# Binder substitutions against an Actinoplanes EndoU nuclease domain

The target is a bacterial EndoU nuclease domain-containing protein from Actinoplanes: MRAALRFLRKTRKRARPDRMNPHFTTHTIGGGHVRPGQPKGSGYHYRPGGDDFPDRRIVPGSKVTHPNGVYEAEPEFFDSTLNPPAGAWKPKAGNGGVSTFFPDDWTPAQVDNAVSGAFKDSTRVSGNKWIGTYNGVTIEGFYNQSGGFTHGWPVP

The starting design is a 94-residue minibinder: MSELERKLERLREYMSDEKVEKFRATLEEAERDGNFIYLGGLMPAGGPGDYRLTVYYFTPDRVRRFEFPVRLPADERMEEAREELVELVESILE

Predicted structure:
């Protein structure tokens, strides 16, 4: 009850165009592996300021940047259930071990607006996937159960 | 005592009073401004039992990183304590 009310209150406060969706970190940055036993996610698409998070990182030297500032890199995720108590880093399992990332110098609001903006005029690509464009960046994502979207990632 | 106050009191088992108050102040700022906080991780910080709890504060313009030194048991209880701390912090942030 309280968590749901808190999300609703935050959502209502964020009606302005420059405000983030309260699920931004879950949909754009996240994926699995914050806690033991969480499924591996396909997430990690934004490294604000070019910095990794403590529990996810890119392999040094794997970054390949495209002209529009979108880049590809090879993420690793920390899994505390491996080699306990020390834990271990594991590579991303899908997509050949590669993720696409929004430009590091975009603000959180710019990333959130780009995904939301791309979705608004998006078209269905196949199955549960949509594609759209925002400010010269092509963005794909998945629909949620209600016909909205869960998250998006840039396409180089 | 509120549920949040009880949770912050439990947090004192892991970090200094000064850091608990900084954590509280960060929560209050986020609530006041309509921003949110993401648990970034709990990583070893060099010595036995020494860890660093990282929390990210998201605003429309930038991400601020806050780090909180914490101490866990340096023995066989460490994994359980680590899981308990993560669960406690997630509960505070939910």
């Amino acid at each position: 009850m309280r968590a749901a009310l808190r999300f609703l209150r935050k959502t209502r406060k964020r009606a302005r165009p420059d405000r983030m969706n309260p699920h931004f970190t879950t949909h754009t940055i996240g994926g699995g592996h914050v806690r033991p036993g969480q499924p591996k996610g396909s997430g990690y698409h934004y490294r604000p300021g070019g910095d990794d998070f403590p529990d996810r990182r890119i392999v040094p030297g794997s970054k390949v940047t495209h002209p529009n500032g979108v880049y590809e890199a090879e993420p690793e995720f920390f899994d505390s259930t491996l080699n306990p108590p020390a834990g271990a880093w594991k590579p991303k399992a899908g997509n050949g071990g590669v993720s696409t990332f929004f430009p590091d110098d975009w603000t959180p609001a710019q990333v959130d607006n780009a995904v939301s903006g791309a979705f608004k005029d998006s078209t269905r690509v196949s199955g549960n996937k949509w594609i759209g464009t925002y400010n010269g960046v092509t963005i794909e994502g998945f629909y949620n159960q209600s016909g909205g979207f869960t998250h998006g990632w840039p396409v180089p | 005592m509120s549920e949040l106050e009880r949770k912050l009191e439990r947090l004192r088992e892991y970090m200094s009073d000064e850091k608990v108050e900084k954590f509280r102040a960060t929560l209050e700022e986020a609530e006041r401004d309509g921003n949110f906080i993401y648990l970034g991780g709990l990583m070893p910080a060099g010595g036995p039992g020494d860890y660093r709890l990282t929390v990210y504060y998201f605003t429309p313009d930038r991400v601020r990183r806050f780090e909180f030194p914490v101490r866990l048991p340096a023995d066989e209880r460490m994994e359980e304590a680590r899981e308990e701390l993560v669960e406690l912090v997630e509960s505070i942030l939910e």

The binder's strands lie against target Met20, Pro22, Thr25, Ile29, Phe53, Pro54 and Phe78. Its third helix reaches target Arg35, Ser80 and Pro85, and a loop hydrogen-bonds to target Thr107 and Ala109.

All structures and binding effects here are computed, not measured. Each step alters the parent, the best binder so far; substitutions always name binder residues.

## Step 1: Glu90→Gln

Glu90, on the third helix, forms a salt bridge with target Arg35. With glutamine, predicted binding is essentially unchanged, and the parent stays. Gln90 makes no lasting contact, suggesting that the bridge contributes little.

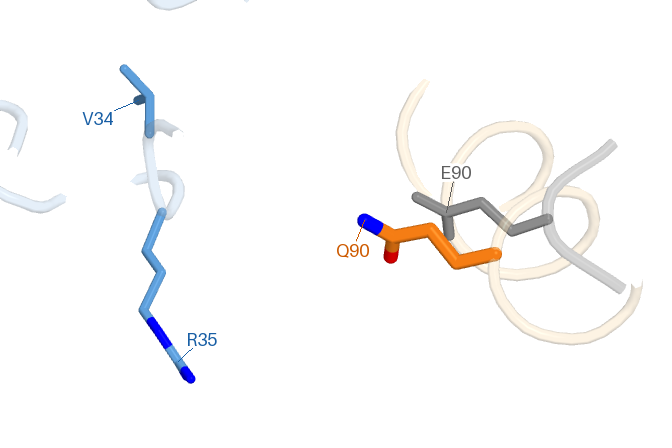
Glu90→Gln beside target Val34 and Arg35, with the old side chain gray, the new one orange and the target blue. Dashes in these pictures mark polar contacts in a single prediction; the text goes by what most predictions agree on, which may be fewer bonds.

## Step 2: Glu31→Gln, Gly40→Gln

Glu31, on the second helix, grazes target Arg9; Gly40, on the first strand, grazes target Pro54 and Asp55. Predicted binding holds level, so neither substitution is kept. Gln31 meets target Phe7, while Gln40 rests against target Phe53, Pro54 and Asp55, hydrogen-bonding to the last. Added contacts evidently need not help.

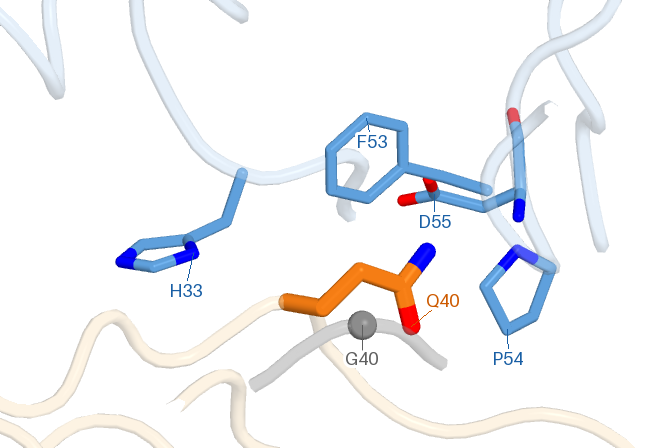
Gly40→Gln with target His33, Phe53, Pro54 and Asp55.

## Step 3: Met15→Leu, Lys19→Asp, Asn35→Leu

Loop residues Met15 and Asn35 and second-helix Lys19 have no lasting target contact. The parent remains, as predicted binding hardly moves. The replacements also stay out of contact, although the binder shifts and its Arg82 loses a hydrogen bond to target Ser80.

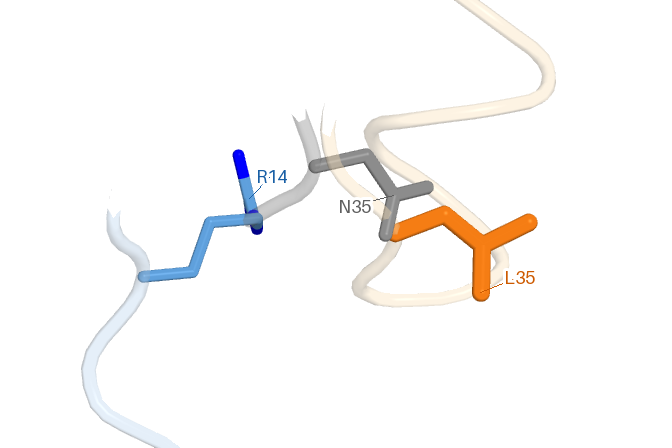
Asn35→Leu with target Arg14.

## Step 4: Glu90→Val

Valine removes the charge that pairs Glu90 with target Arg35. Predicted binding is about the same, and glutamate stays. Val90 touches target His33 in a shifted pose; again the bridge looks dispensable.

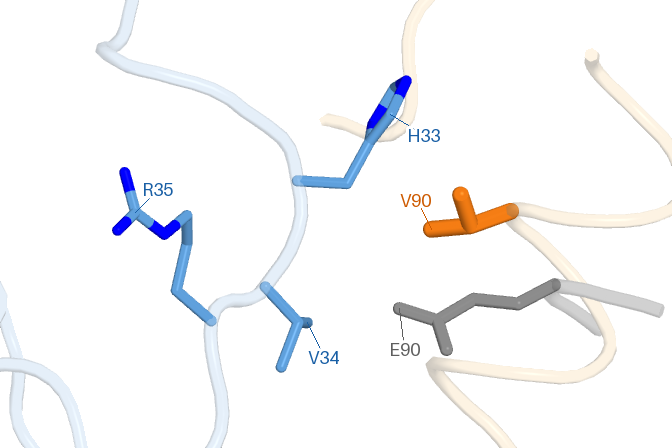
Glu90→Val with target His33, Val34 and Arg35.

## Step 5: Arg82→Tyr

Arg82, on the third helix, lies against target Ser80 and hydrogen-bonds to it. Tyrosine is predicted to strengthen binding greatly, and this design becomes the parent. Tyr82 packs against target Arg35, binder Gly41 and Tyr56 gain hydrogen bonds to target Asp55, and binder Leu42 meets target Ser80. An aromatic ring plausibly suits an arginine neighbor better than another positive charge does.

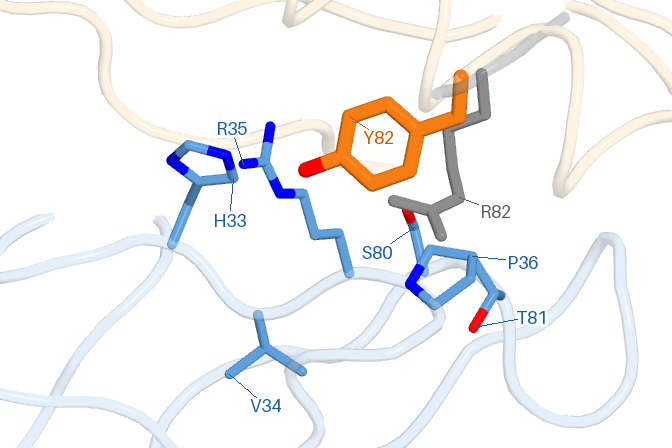
Arg82→Tyr near target Arg35, Pro36 and Ser80, with the old binder laid onto the new pose.

## Step 6: Gly34→Gln, Gly40→His, Leu93→Tyr

Loop residue Gly34 brushes target Arg19, Gly40 brushes target His33 and Asp55, and third-helix Leu93 has no steady partner. Predicted binding is much weaker, and the set is dropped. The binder moves: Gln34 grazes target Lys13, His40 meets target Leu8, and Tyr93 remains unengaged. Binder Phe36 and Tyr38 lose packing. Replacing the glycines may disturb the strand's seating, but no substitution is isolated.

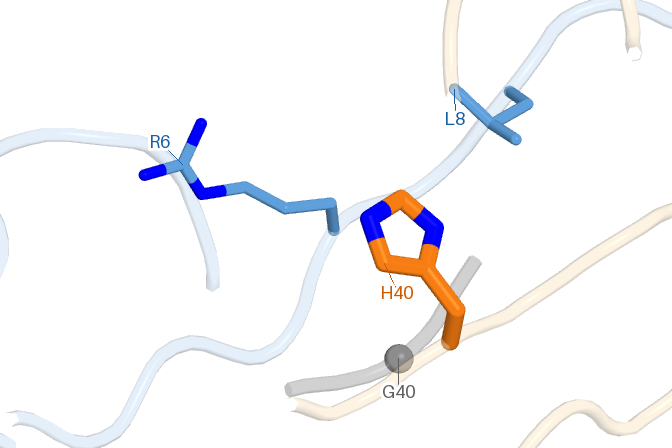
Gly40→His with target Arg6 and Leu8, the old binder laid onto the new pose.

## Step 7: Asn35→Val, Phe36→Val, Glu90→Arg

Asn35 has no steady partner, first-strand Phe36 covers target Met20 and Pro22, and Glu90 pairs with target Arg35. Together the substitutions are predicted to weaken binding and are discarded. In a shifted pose, Val35 stays unengaged, Val36 touches target Pro22 and Thr25, and Arg90 hydrogen-bonds to target His33. Either losing the ring or adding positive charge near target Arg35 could be responsible.

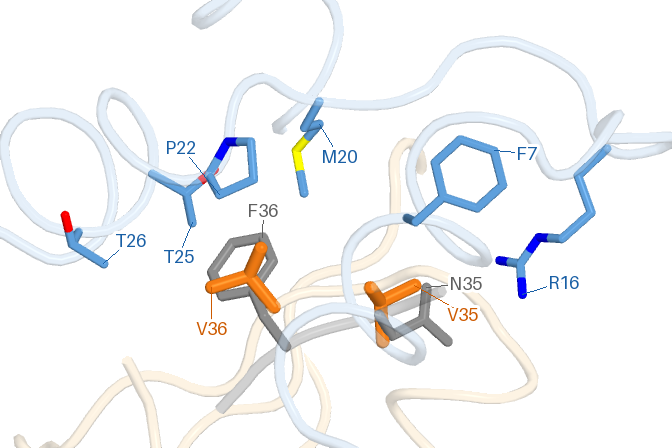
Phe36→Val and Asn35→Val with target Met20, Pro22 and Thr25.

## Step 8: Tyr82→Thr

Tyr82 rests against target Arg35. Predicted binding is weaker with threonine, so tyrosine stays. Thr82 touches target Pro36 instead, and binder Leu42 and Arg65 lose contacts. Threonine is probably too short to replace the ring against the arginine.

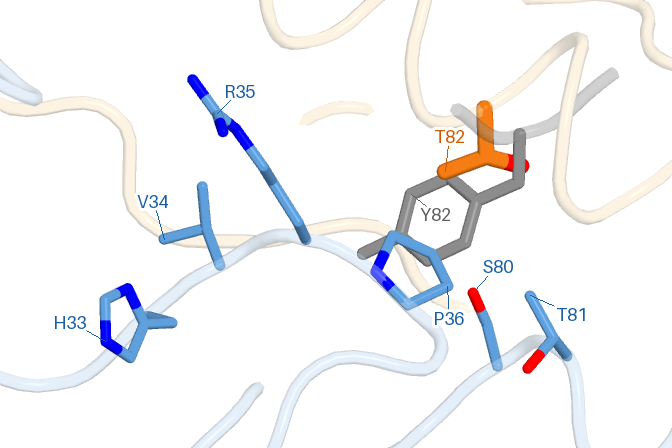
Tyr82→Thr with target Arg35, Pro36 and Ser80.

## Step 9: Phe36→Glu, Tyr38→Phe, Leu93→Phe

Phe36 covers target Met20 and Pro22. First-strand Tyr38 contacts target Thr26 and Gly30 and hydrogen-bonds to the target Gly31 backbone; Leu93 has no steady partner. The trio is predicted to weaken binding sharply and is set aside. No reliable pose emerges, so new contacts cannot be read. A charge on a nonpolar patch and the missing hydroxyl are both possible causes.

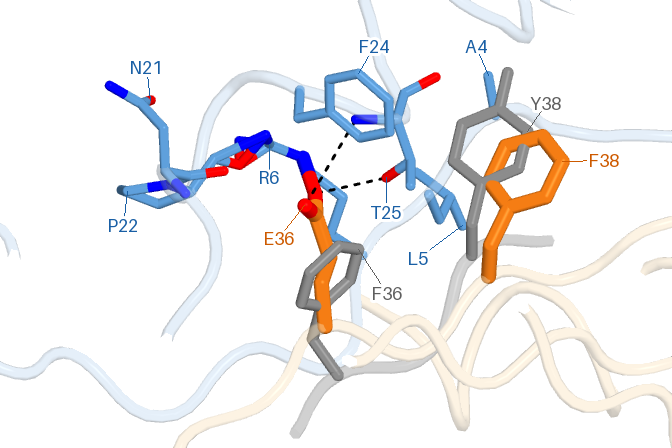
Phe36→Glu and Tyr38→Phe with target Asn21, Pro22, Phe24 and Thr25.

## Step 10: Thr26→His, Glu79→Leu

Thr26, on the second helix, makes no lasting contact; Glu79, on the third, touches target Pro36 and Thr81. Predicted binding is stronger, and both substitutions carry forward. His26 remains unengaged, Leu79 packs against target Thr81, and binder Leu39 gains packing and a backbone hydrogen bond with target Arg35. Leucine may suit this uncharged spot better, though its share is untested.

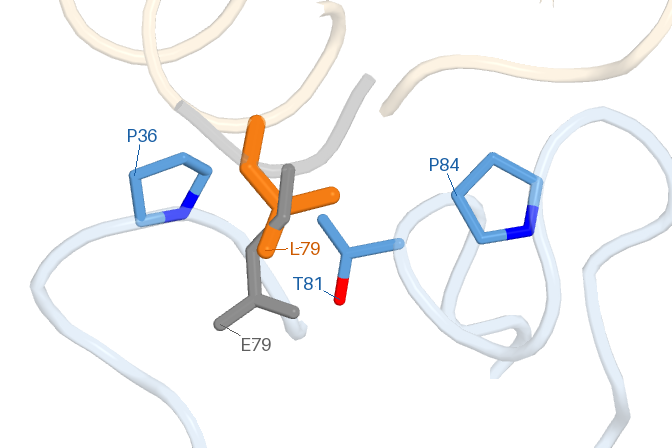
Glu79→Leu with target Pro36, Thr81 and Pro84.

## Step 11: Met78→Arg, Glu83→Ala, Glu94→Arg

On the third helix, Met78 contacts target Ser80, Thr81 and Pro84, and Glu83 contacts target Pro36. Terminal Glu94 has no steady partner. The combination is predicted to strengthen binding and becomes the parent. The pose shifts: Arg78 meets target Pro85, Ala83 fits against target Arg35 and Pro36, and Arg94 stays free. Binder Tyr38 moves onto target Ile29 and Phe53. Alanine may let the helix sit closer, but the credit cannot be divided.

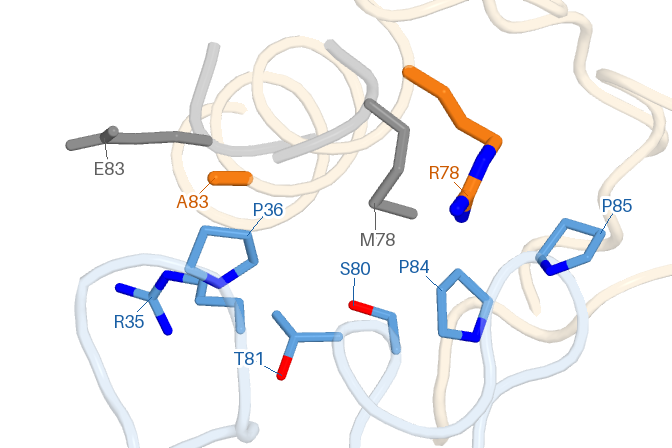
Met78→Arg and Glu83→Ala with target Arg35, Pro36, Pro84 and Pro85.

## Step 12: Phe58→Met, Val86→Ser

Second-strand Phe58 packs among target Thr25, Ile29, Phe53 and Pro108; third-helix Val86 leans on target Arg35. Predicted binding becomes far weaker, and the parent stands. As the binder shifts, Met58 gains target Met20 but loses target Phe53, and Ser86 loses contact. Binder Gly40 also loses its backbone bond to target Asp55. Reduced nonpolar packing at either position could explain this.

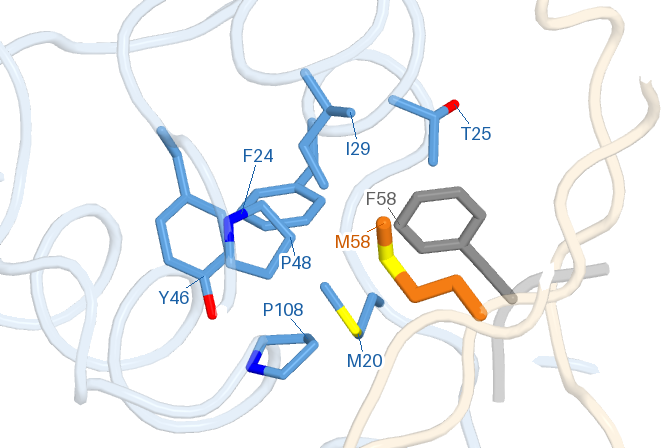
Phe58→Met with target Met20, Thr25, Ile29 and Pro108.

## Step 13: Gly41→Thr

Gly41, on the first strand, skims target Pro54 and Asp55. Threonine is predicted to weaken binding severely and is not kept. Thr41 packs against both residues, but the binder moves and its Phe36 and Tyr38 lose contacts with target Thr25, Ile29 and Phe53. The branched side chain likely pushes the strand out of place.

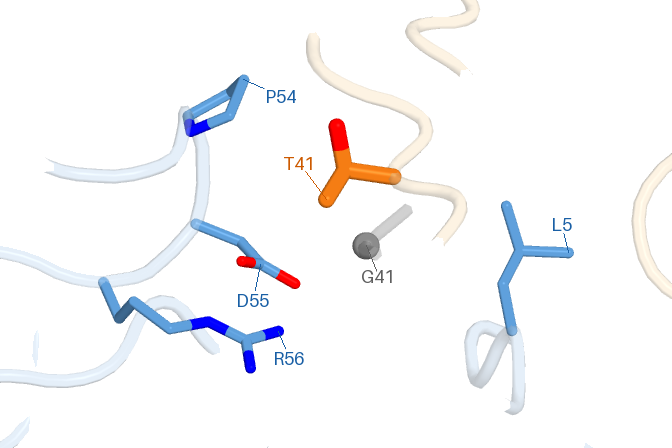
Gly41→Thr with target Pro54, Asp55 and Arg56.

## Step 14: Ala83→Leu

Ala83 sits against target Arg35 and Pro36. With leucine, predicted binding is much weaker, so alanine remains. Leu83 retains only target Pro36 in a shifted pose; binder Tyr82 leaves target Arg35 and binder Leu79 leaves target Ser80. The extra bulk probably props the helix away.

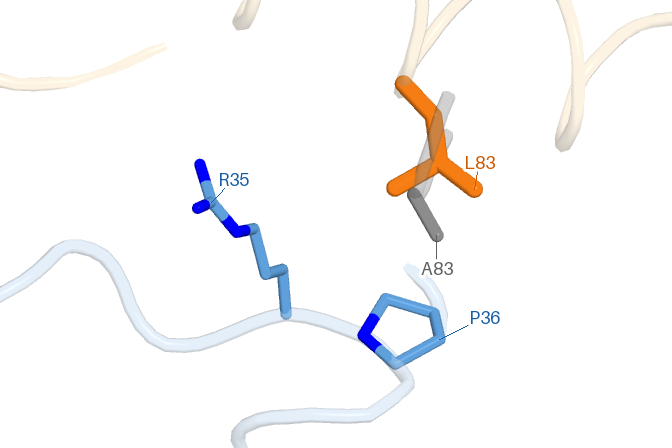
Ala83→Leu with target Arg35 and Pro36.

## Step 15: Leu42→Ile, Arg94→Lys

First-strand Leu42 grazes target Phe78, and Arg94 has no steady partner. These conservative substitutions leave predicted binding about level and are not adopted. Neither replacement makes lasting contact, consistent with peripheral roles.

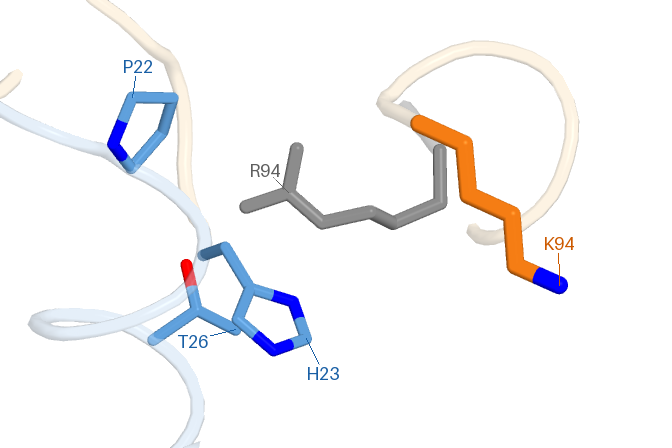
Arg94→Lys with target Pro22, His23 and Thr26.

## Step 16: Arg94→Ala

Alanine removes the charged side chain of the unengaged Arg94. Predicted binding shows no clear change, and the parent is retained. Ala94 only brushes target Arg2, so this charge seems unimportant.

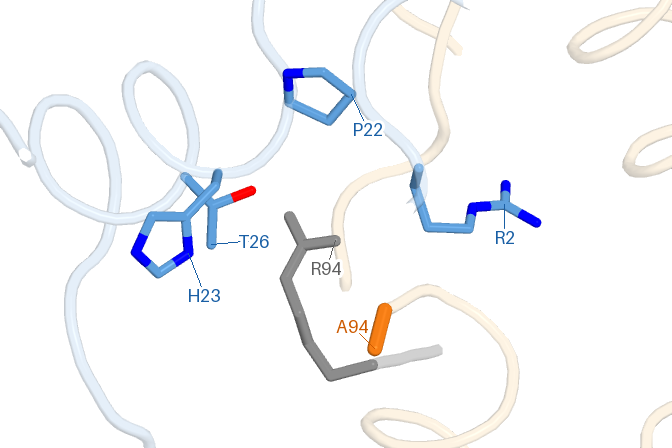
Arg94→Ala with target Arg2, Pro22, His23 and Thr26.

## Step 17: Ala83→Val

Valine enlarges Ala83 where it meets target Arg35 and Pro36. It is predicted to weaken binding, and alanine stays. Val83 keeps both contacts, but binder Tyr82 and Glu87 no longer pack against target Arg35. As with leucine, crowding is the likely cause.

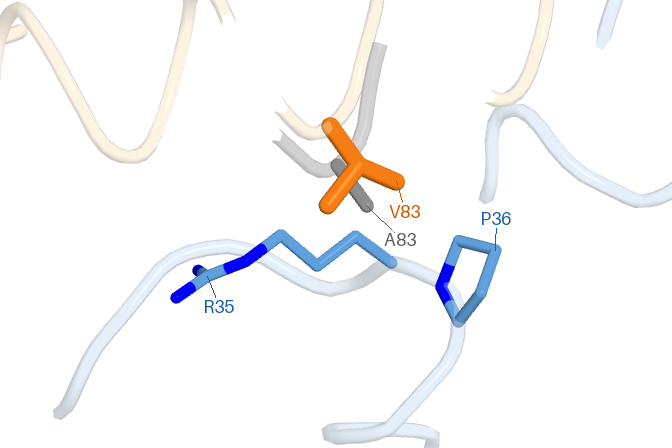
Ala83→Val with target Arg35 and Pro36.

## The final design

The best design comes from step 11 and carries Thr26→His, Met78→Arg, Glu79→Leu, Arg82→Tyr, Glu83→Ala and Glu94→Arg. Its interface is confidently modelled, and predicted binding is far stronger than at the start.

Its sequence is: MSELERKLERLREYMSDEKVEKFRAHLEEAERDGNFIYLGGLMPAGGPGDYRLTVYYFTPDRVRRFEFPVRLPADERRLEAYAELVELVESILR

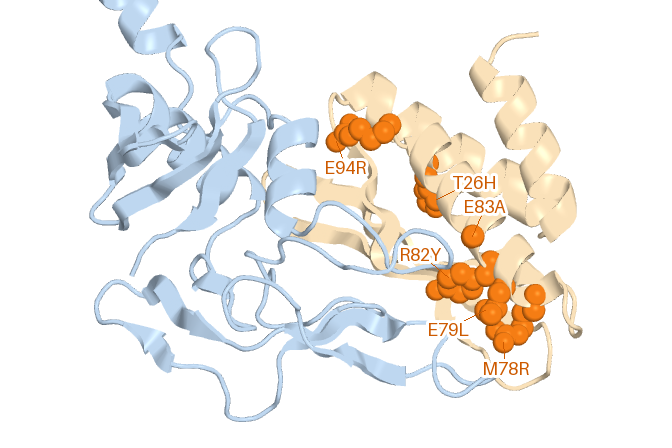
The final complex, target pale blue and binder pale orange, with side chains that differ from the start as orange spheres.

## What the target wants

Around target Arg35 and Pro36, the predictions favor tyrosine at binder position 82 and a small alanine at 83, flanked by nonpolar Leu79 and Val86. Binder Glu87 and Glu90 form salt bridges with that arginine, though the Glu90 bridge appeared optional in the starting design.

On the strands, the favored designs keep aromatic Phe36, Tyr38 and Phe58 against target Met20, Thr25, Ile29, Phe53 and Pro108; the evidence comes from combined substitutions. Binder Met43 and Tyr56 cover target Pro54, and the Pro60 backbone bonds to target Thr107 and Ala109, but these positions are untested.

The predictions favor keeping glycine at binder position 41, while position 94 tolerates variety. They argue against added bulk at 41 or 83, a short side chain at 82, and new contacts that displace the existing aromatic packing.